# An antibody Fv against a WYL domain-containing protein

A loop glutamate stands out on this WYL domain-containing protein from Hyphomicrobiales: in the starting model, both antibody chains, VH and VL, reach toward it. Every statement about binding here comes from a computed assessment of the interface, and the structures too are predicted rather than measured.

Target: MHQGTLCDAIKGKNVITIRYDDDILERTFAPYIVYRSTKNNVLVAGYQINNPAEPFENNEWRNLTVDKLKAISITNDTFRVDVEFDPFHERYRGRVICHVSKYGQ

Starting design: VH: QVQLVESGGGVVQPGRSLRLSCAASGFNLSNNNMHWVRQAPGKGLEWVAVIYAIFDGKYYTDSVKGRFTISRDNSKNTLYLQMNTLRAEDTAVYYCARFPFYVHVAFKNYNNVWGKGTTVTVSS VL: DIQMTQSPSSLSASVGDRVTITCRASQSISDDLNWYQQKPGKAPKLLIYAASRLQSGVPSRFSGSGSGTDFTLTISSLQPEDFATYYCQQDLNRKITFGGGTKVEIK

This is the structural model for those sequences.
């Protein structure tokens, strides 16, 4: 379970590298929120900065299943929080484990 | 490789409607914040509308609220601007754009893209 | 809404001159400011993002500075191809706004 590491990265607004599901190569990811889905799966949502298996211009919002994470490393690089993000959105209601602060960009 | 192409402009009478389209290639429109910006002849840039990726939040400049609707069709990778009750002051070149968005400052592939624009003329 | 006041509205300068364009926000926008160049009949082109970061492929004679409410675009040595209109743009809030533009004329 990588939940604690994800929440540490989220608190620091740190970019992470992850190996996800069947990936051969690592993705770079900016994690915003860890929450429990209505099916009781733990998800991490954020911006996928780069995935070598995908087009070069990524920077796309994604939801990943935490149980499918094979590896995580926290980098020293930080990221900007999207102004639209709202951890209190009804999508997450009552199921938030941790989330980015919008202060201190 | 990344490209935006607007279409649907034309000459229309006041009070009529027009729908602009913006076809995106090289990226998934649904996962990106997308904007419309207009420029009246001889004038500056005016932001018109945005649709956000995260929650499909839609926001408009005050002069078009209630008349214009931004939307997208993810299956066609196409952004739309429905313009109802057109007025002479809506005459402009309309651009669709993906504005600067940087999640991480070390990446130099900045994702700003503008289309070439499509012209809307509202006149009697 | 955040208003962006850009000055001057126009200027004339010679090749080789140092040109400075300013932009003032009606409230603090931190470093959430972008600069664009637009040539006649063309879509705008991004020059500077996050107040001071140079976009890939933009000549190093362009630079941006400032934070909070007061921002500056500088062209250190004006070239003939720099004839254009320049816009600042804030993206702090969900609604963005542009400055009124600065037309740069080359003599």
């Amino acid at each position: 379970m990588h939940q604690g590491t994800l929440c540490d990265a989220i608190k620091g607004k740190n970019v992470i590298t992850i190996r996800y599901d069947d990936d051969i190569l690592e993705r770079t990811f900016a994690p915003y929120i860890v929450y429990r889905s209505t099916k009781n799966n733990v998800l991490v949502a954020g911006y996928q900065i780069n995935n070598p298996a995908e087009p070069f211009e990524n920077n796309e919002w994604r939801n990943l299943t935490v149980d499918k994470l094979k590896a995580i490393s926290i980098t020293n690089d930080t990221f900007r929080v999207d102004v639209e993000f709202d951890p209190f959105h009804e999508r997450y209601r009552g199921r938030v484990i941790c989330h980015v602060s919008k202060y201190g960009q | 490789q990344v490209q935006l192409v607007e279409s649907g402009g034309g000459v229309v009478q006041p009070g009529r409607s027009l729908r602009l389209s913006c076809a995106a290639s090289g990226f998934n429109l649904s996962n990106n914040n997308m904007h419309w910006v207009r420029q009246a002849p001889g004038k500056g840039l005016e932001w018109v509308a945005v649709i956000y990726a995260i929650f499909d939040g839609k926001y408009y400049t005050d002069s078009v609220k209630g008349r214009f609707t931004i939307s997208r069709d993810n299956s066609k990778n196409t952004l739309y601007l429905q313009m109802n009750t057109l007025r002479a002051e809506d005459t402009a070149v309309y651009y669709c754009a993906r504005f600067p968005f940087y999640v991480h400052v070390a990446f130099k592939n900045y994702n700003n893209v503008w289309g070439k624009g499509t012209t809307v003329t509202v006149s009697s | 809404d955040i208003q962006m006041t850009q000055s001057p509205s126009s200027l004339s300068a010679s090749v080789g001159d140092r040109v400075t364009i300013t932009c003032r926000a009606s409230q603090s926008i931190s470093d959430d400011l972008n600069w664009y160049q637009q040539k006649p009949g063309k879509a705008p082109k991004l020059l500077i993002y996050a107040a001071s970061r140079l976009q890939s492929g933009v000549p190093s004679r362009f630079s941006g500075s400032g934070s909070g409410t007061d921002f500056t675009l500088t062209i250190s040595s004006l070239q003939p191809e720099d004839f254009a209109t320049y816009y600042c743009q804030q993206d702090l809030n969900r609604k963005i706004t542009f400055g009124g533009g600065t037309k740069v004329e080359i003599k």

That glutamate is target Glu84. Binder residues carry a VH or VL label and are numbered sequentially along each chain, not by an antibody convention. Each round is compared with the parent sequence, the best design up to that point.

## The VH loops and the target's acidic surface

What happens when VH Tyr59 changes to Phe? The variant is predicted to bind more weakly and is set aside. The tyrosine lies against target Glu84 and hydrogen-bonds to it, whereas the variant cannot be placed reliably. Phenylalanine lacks only the hydroxyl, which suggests that this bond matters.

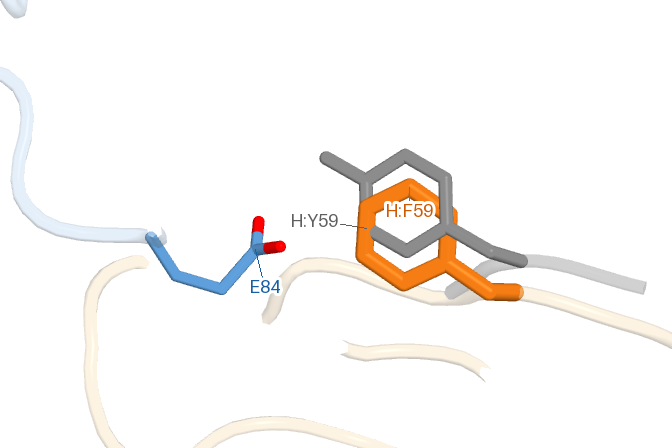
VH Tyr59 to Phe beside target Glu84, with the old side chain gray, the new one orange and the target blue. Here and below, any dashes link polar atoms that lie close in one sampled model; only those that persist from model to model count as bonds in the text.

How does VH Gly26 to Ser fare? This change is expected to help, and it enters the parent sequence. Glycine has no lasting contact, while serine rests against target Phe56. The gain may come from that contact or from a less flexible CDR-H1 backbone.

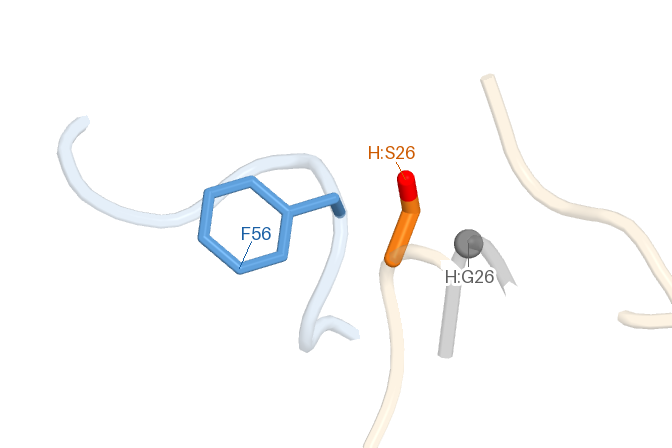
VH Gly26 to Ser, with target Phe56.

What follows from pairing VH Asn32 to Phe with VH Phe55 to Ile? The pair is predicted to bind far worse and is dropped. VH Asn32 only grazes target Asn59 and Glu60, but VH Phe55 nestles among target Glu84, Phe85, Asp86, His89, Arg91 and Tyr92. The variant has no dependable model. Losing the ring is a plausible cause, though either change could be responsible.

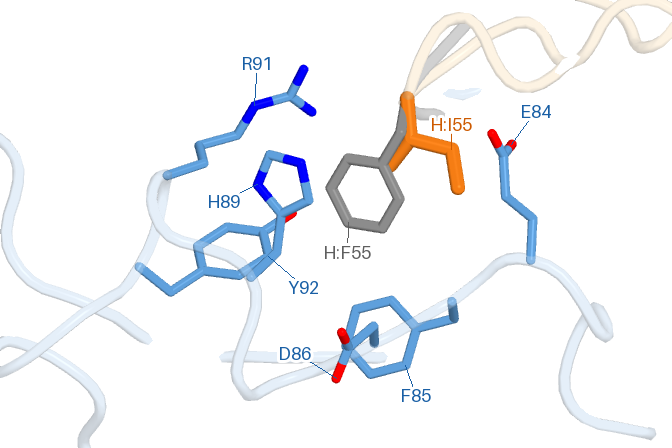
VH Phe55 to Ile, overlaid on the earlier pose, with target Glu84, Phe85, His89 and Tyr92.

Does VH Tyr102 to Phe make a difference? Predicted binding is about the same, so tyrosine stays. Its packing against target Arg80 dwindles to a light touch with phenylalanine, suggesting that neither the hydroxyl nor that close fit contributes much.

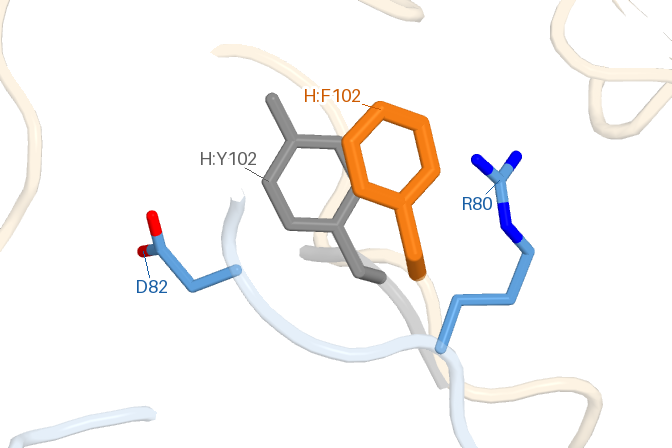
VH Tyr102 to Phe, with target Arg80 and Asp82.

What about VH Asn32 to Asp? It is expected to hurt greatly and is rejected. The asparagine's faint contacts with target Asn59 and Glu60 hardly explain this, and the variant's placement is uncertain. Perhaps this spot beside target glutamates needs a small, uncharged residue.

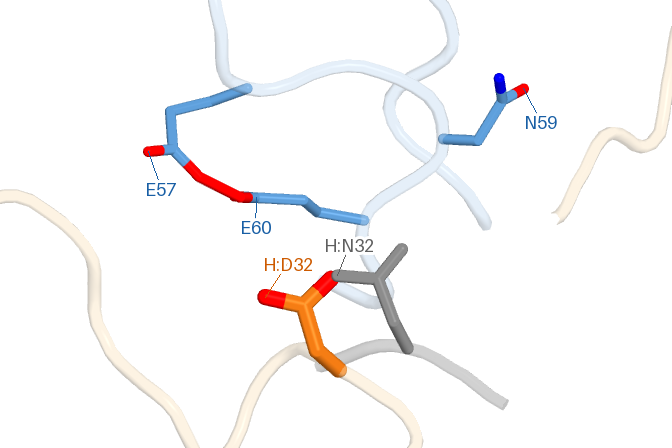
VH Asn32 to Asp, with target Glu57, Asn59 and Glu60.

## The VL loops and neighbouring CDR-H2

How does the design respond to VL Asp31 to Pro? It is predicted to bind worse, so aspartate remains. The contacts offer no explanation: aspartate has no steady partner, and the variant yields no trustworthy pose. Proline may distort CDR-L1, or the negative charge may be useful near target Arg80.

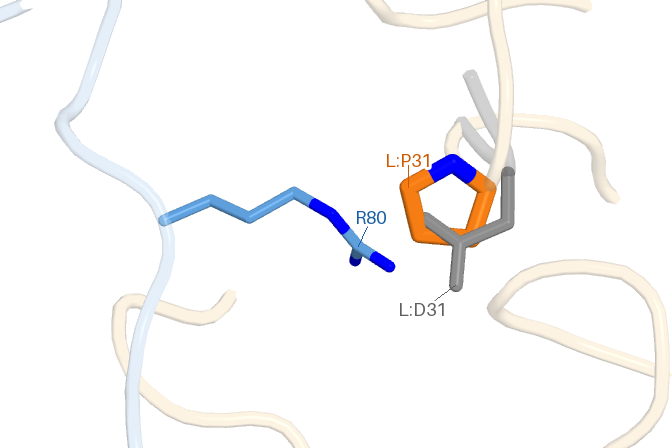
VL Asp31 to Pro, overlaid on the earlier pose, with target Arg80.

What does VL Leu92 to Tyr do? The variant is predicted to bind more tightly and becomes the parent sequence. Leucine merely brushes target Val83. Tyrosine packs against and hydrogen-bonds to target Tyr103, with a backbone hydrogen bond to target Lys102, so its longer, polar-tipped side chain probably reaches new surface. Elsewhere, VL Arg94 gains a bond to the backbone of target Glu84, while VH Asn31 loses a backbone bond to target Trp61.

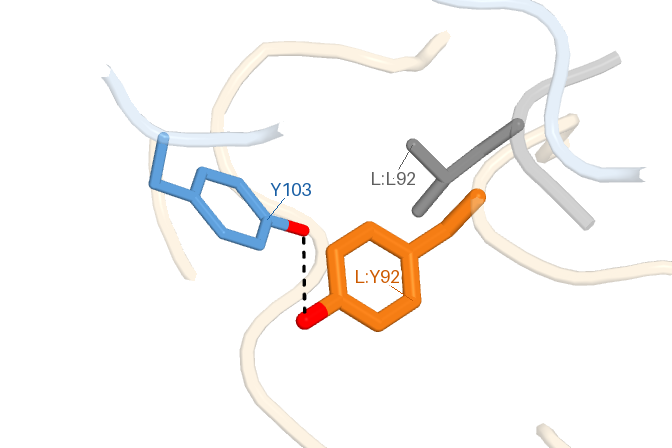
VL Leu92 to Tyr, with target Tyr103.

Where does VH Ile54 to Thr lead? Much weaker binding is predicted, and isoleucine is kept. It fits against target Trp61, Asp82 and Phe85, with backbone hydrogen bonds to target Glu84 and Arg91. The variant cannot be positioned with confidence, but a smaller, polar side chain probably fills this partly aromatic site poorly.

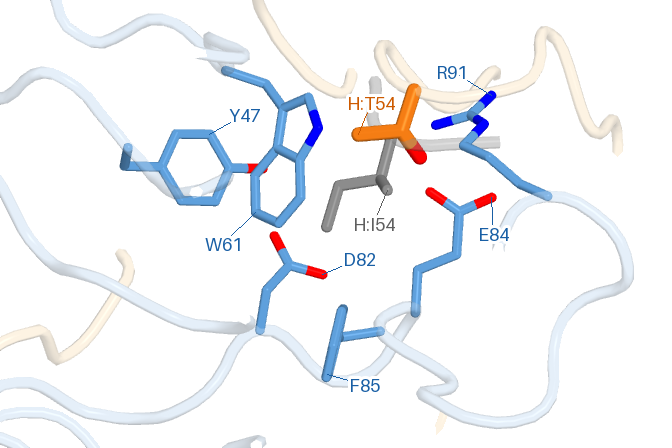
VH Ile54 to Thr, overlaid on the earlier pose, with target Tyr47, Trp61, Asp82 and Phe85.

And VL Arg94 to Leu? This change is expected to hurt and is not retained. Arginine's hydrogen bond to the backbone of target Glu84 gives way to packing on target Val83 and Glu84. Although VH Val103 gains contact with target Tyr47, VL Asp91 loses its salt bridge to target Arg80, and VL Tyr92 its bond to target Lys102. The added packing seems not to repay these polar losses.

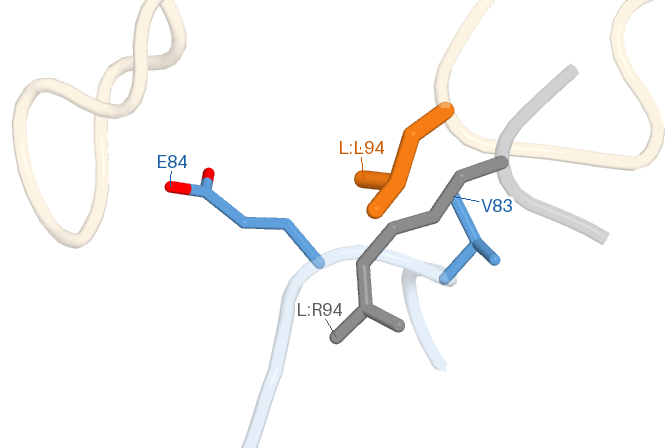
VL Arg94 to Leu, with target Val83 and Glu84.

What if VH Tyr52 to His accompanies VL Asn93 to Tyr? This design is predicted to bind far worse and is discarded. VH Tyr52 covers target Val83 and Glu84, but histidine keeps only the latter, and the new VL tyrosine loses asparagine's slight touch on target Val83. VH Asn33 and Ile54 also let go of target Asp82, while contacts form with target Phe56, Glu60 and Trp61. The binder may be shifting away from the central loop, though neither change can be blamed alone.

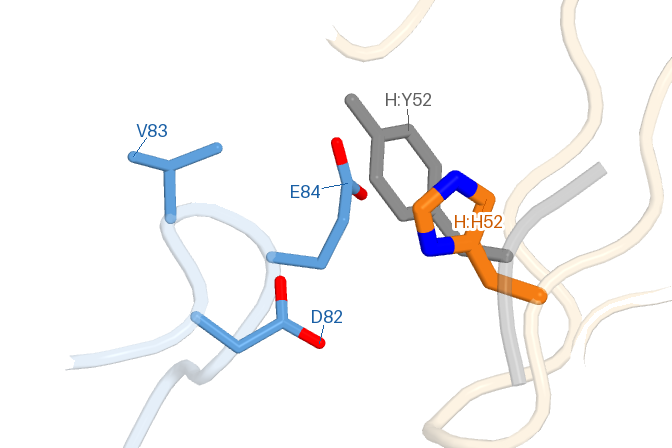
VH Tyr52 to His, with target Asp82, Val83 and Glu84.

## The rim at target Phe56 and Glu57

What comes of VH Ser26 to Tyr together with VH Arg98 to Leu? Little difference in binding is expected, and the parent sequence stands. Serine now only skims target Phe56 and Glu57, whereas tyrosine packs against Phe56. Leucine gives up arginine's salt bridge to target Glu57. The effects may cancel, or both may be small.

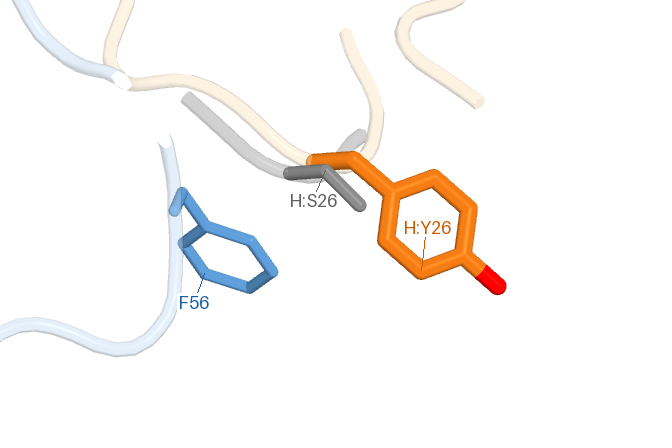
VH Ser26 to Tyr, with target Phe56.

How does VH Asn111 to Asp compare? It is predicted to bind about as well, and is not adopted. Asparagine's hydrogen bond and packing with target Glu57 vanish, as do the VH Arg98 salt bridge and the bond from VL Tyr92 to target Lys102. VH Asn28 gains contact with target Phe56. Side-chain bonds to target Glu57 appear dispensable, perhaps because water replaces them easily.

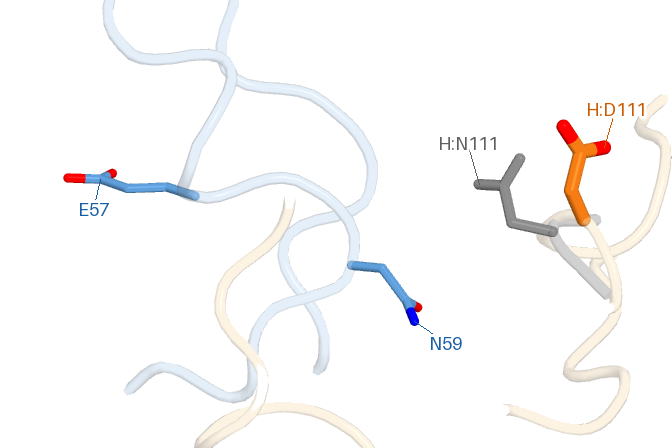
VH Asn111 to Asp, with target Glu57 and Asn59.

## From target Arg80 and Glu84 out to the rim

What is the effect of VH Asp56 to Gly plus VL Asp32 to Tyr? The pair is predicted to bind better, and both changes carry forward. In VH, an acid grazing target Glu84 becomes a glycine with a backbone hydrogen bond to it, plausibly easing repulsion. In VL, tyrosine trades a salt bridge with target Arg80 for packing on target Arg80 and Tyr103 and a bond to the backbone of target Lys102. VL Asp31 takes over the salt bridge. Neither change is tested alone, so the credit cannot be divided.

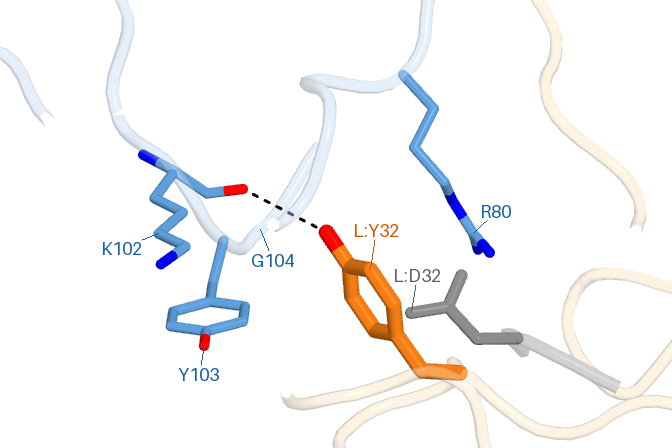
VL Asp32 to Tyr, with target Arg80, Lys102 and Tyr103.

How do VH Phe55 to Arg and VH Tyr110 to Arg fare together? They are expected to hurt badly, and neither is kept. VH Arg55 forms a salt bridge with target Glu84 and still touches His89, but abandons target Phe85, Asp86, Arg91 and Tyr92. VH Tyr110's packing on target Glu57 becomes a glancing contact. Complementary charge apparently cannot replace the lost fit, although the two changes are not separated.

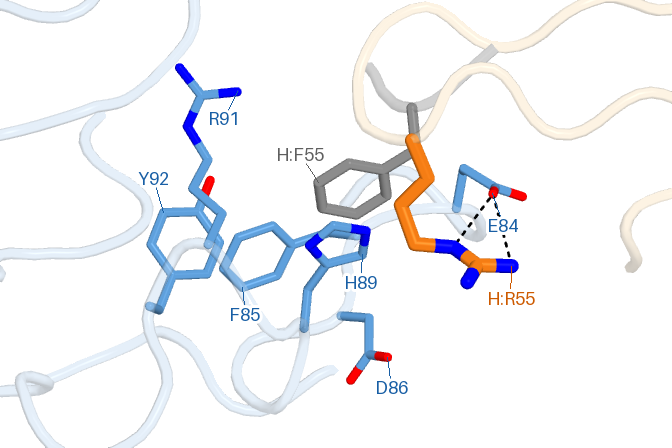
VH Phe55 to Arg, with target Glu84, Phe85, His89 and Tyr92.

Does VH Val103 to Ile alter the picture? Predicted binding holds roughly level, so valine stays. Valine rests on target Ile49 and isoleucine on target Phe79, which looks like an even exchange of hydrophobic contacts.

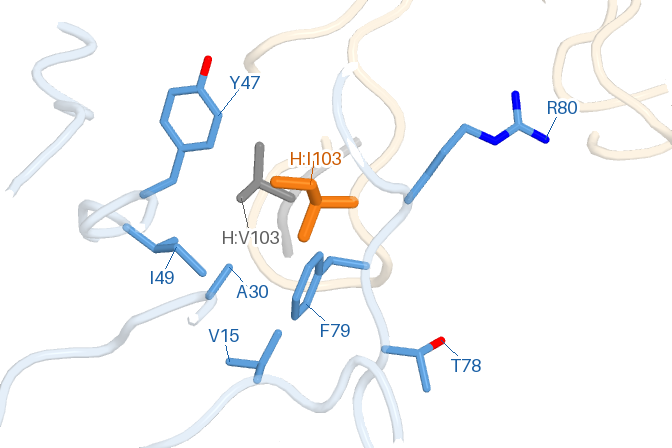
VH Val103 to Ile, with target Tyr47, Ile49 and Phe79.

What does VH Ser26 to His bring? No appreciable shift in binding is predicted, and serine is retained. Both residues make the same backbone-to-backbone hydrogen bond with target Glu57. Along with the tyrosine round, this suggests that replacing glycine matters more than the particular side chain.

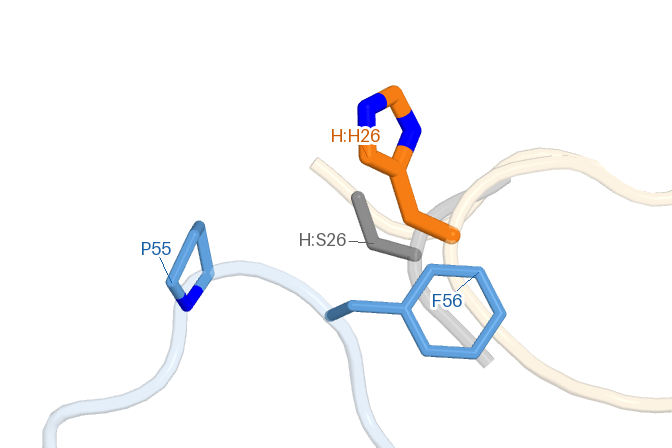
VH Ser26 to His, with target Pro55 and Phe56.

## The whole interface

The best design combines VH Gly26 to Ser, VH Asp56 to Gly, VL Asp32 to Tyr and VL Leu92 to Tyr. It is predicted to bind far better than the start, with a confidently modelled interface.

Final design: VH: QVQLVESGGGVVQPGRSLRLSCAASSFNLSNNNMHWVRQAPGKGLEWVAVIYAIFGGKYYTDSVKGRFTISRDNSKNTLYLQMNTLRAEDTAVYYCARFPFYVHVAFKNYNNVWGKGTTVTVSS VL: DIQMTQSPSSLSASVGDRVTITCRASQSISDYLNWYQQKPGKAPKLLIYAASRLQSGVPSRFSGSGSGTDFTLTISSLQPEDFATYYCQQDYNRKITFGGGTKVEIK

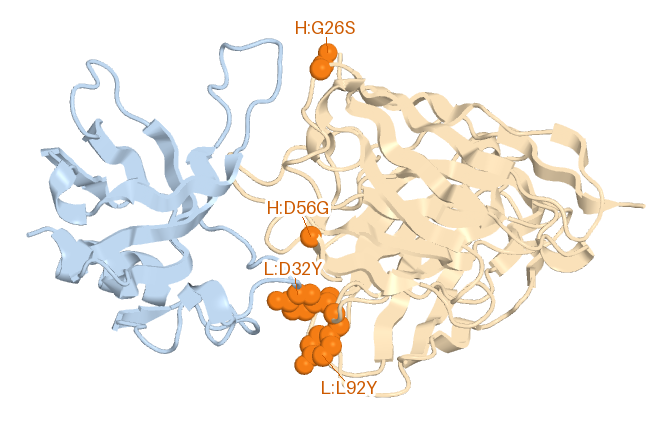
The final complex, with the target pale blue, the binder pale orange and side chains that differ from the start as orange spheres.

The predictions favor a CDR-H2 that fits closely around target Glu84: hydrophobic VH Ile54, backbone hydrogen bonds and, judging from paired changes, aromatic VH Tyr52 and Phe55 with a glycine at VH 56. They also favor tyrosines at VL 92 and probably VL 32 against target Tyr103, acids at VL 31 and 91 beside target Arg80, and arginine at VL 94. VH Tyr59 is preferred to phenylalanine where tested, although its contact is absent from the final model.

There is latitude at VH 102, 103 and 111, and at VH 26 once glycine is replaced. The predictions argue against an acid at VH 32, proline at VL 31, and trading the packing residues of CDR-H2 for smaller or charged ones.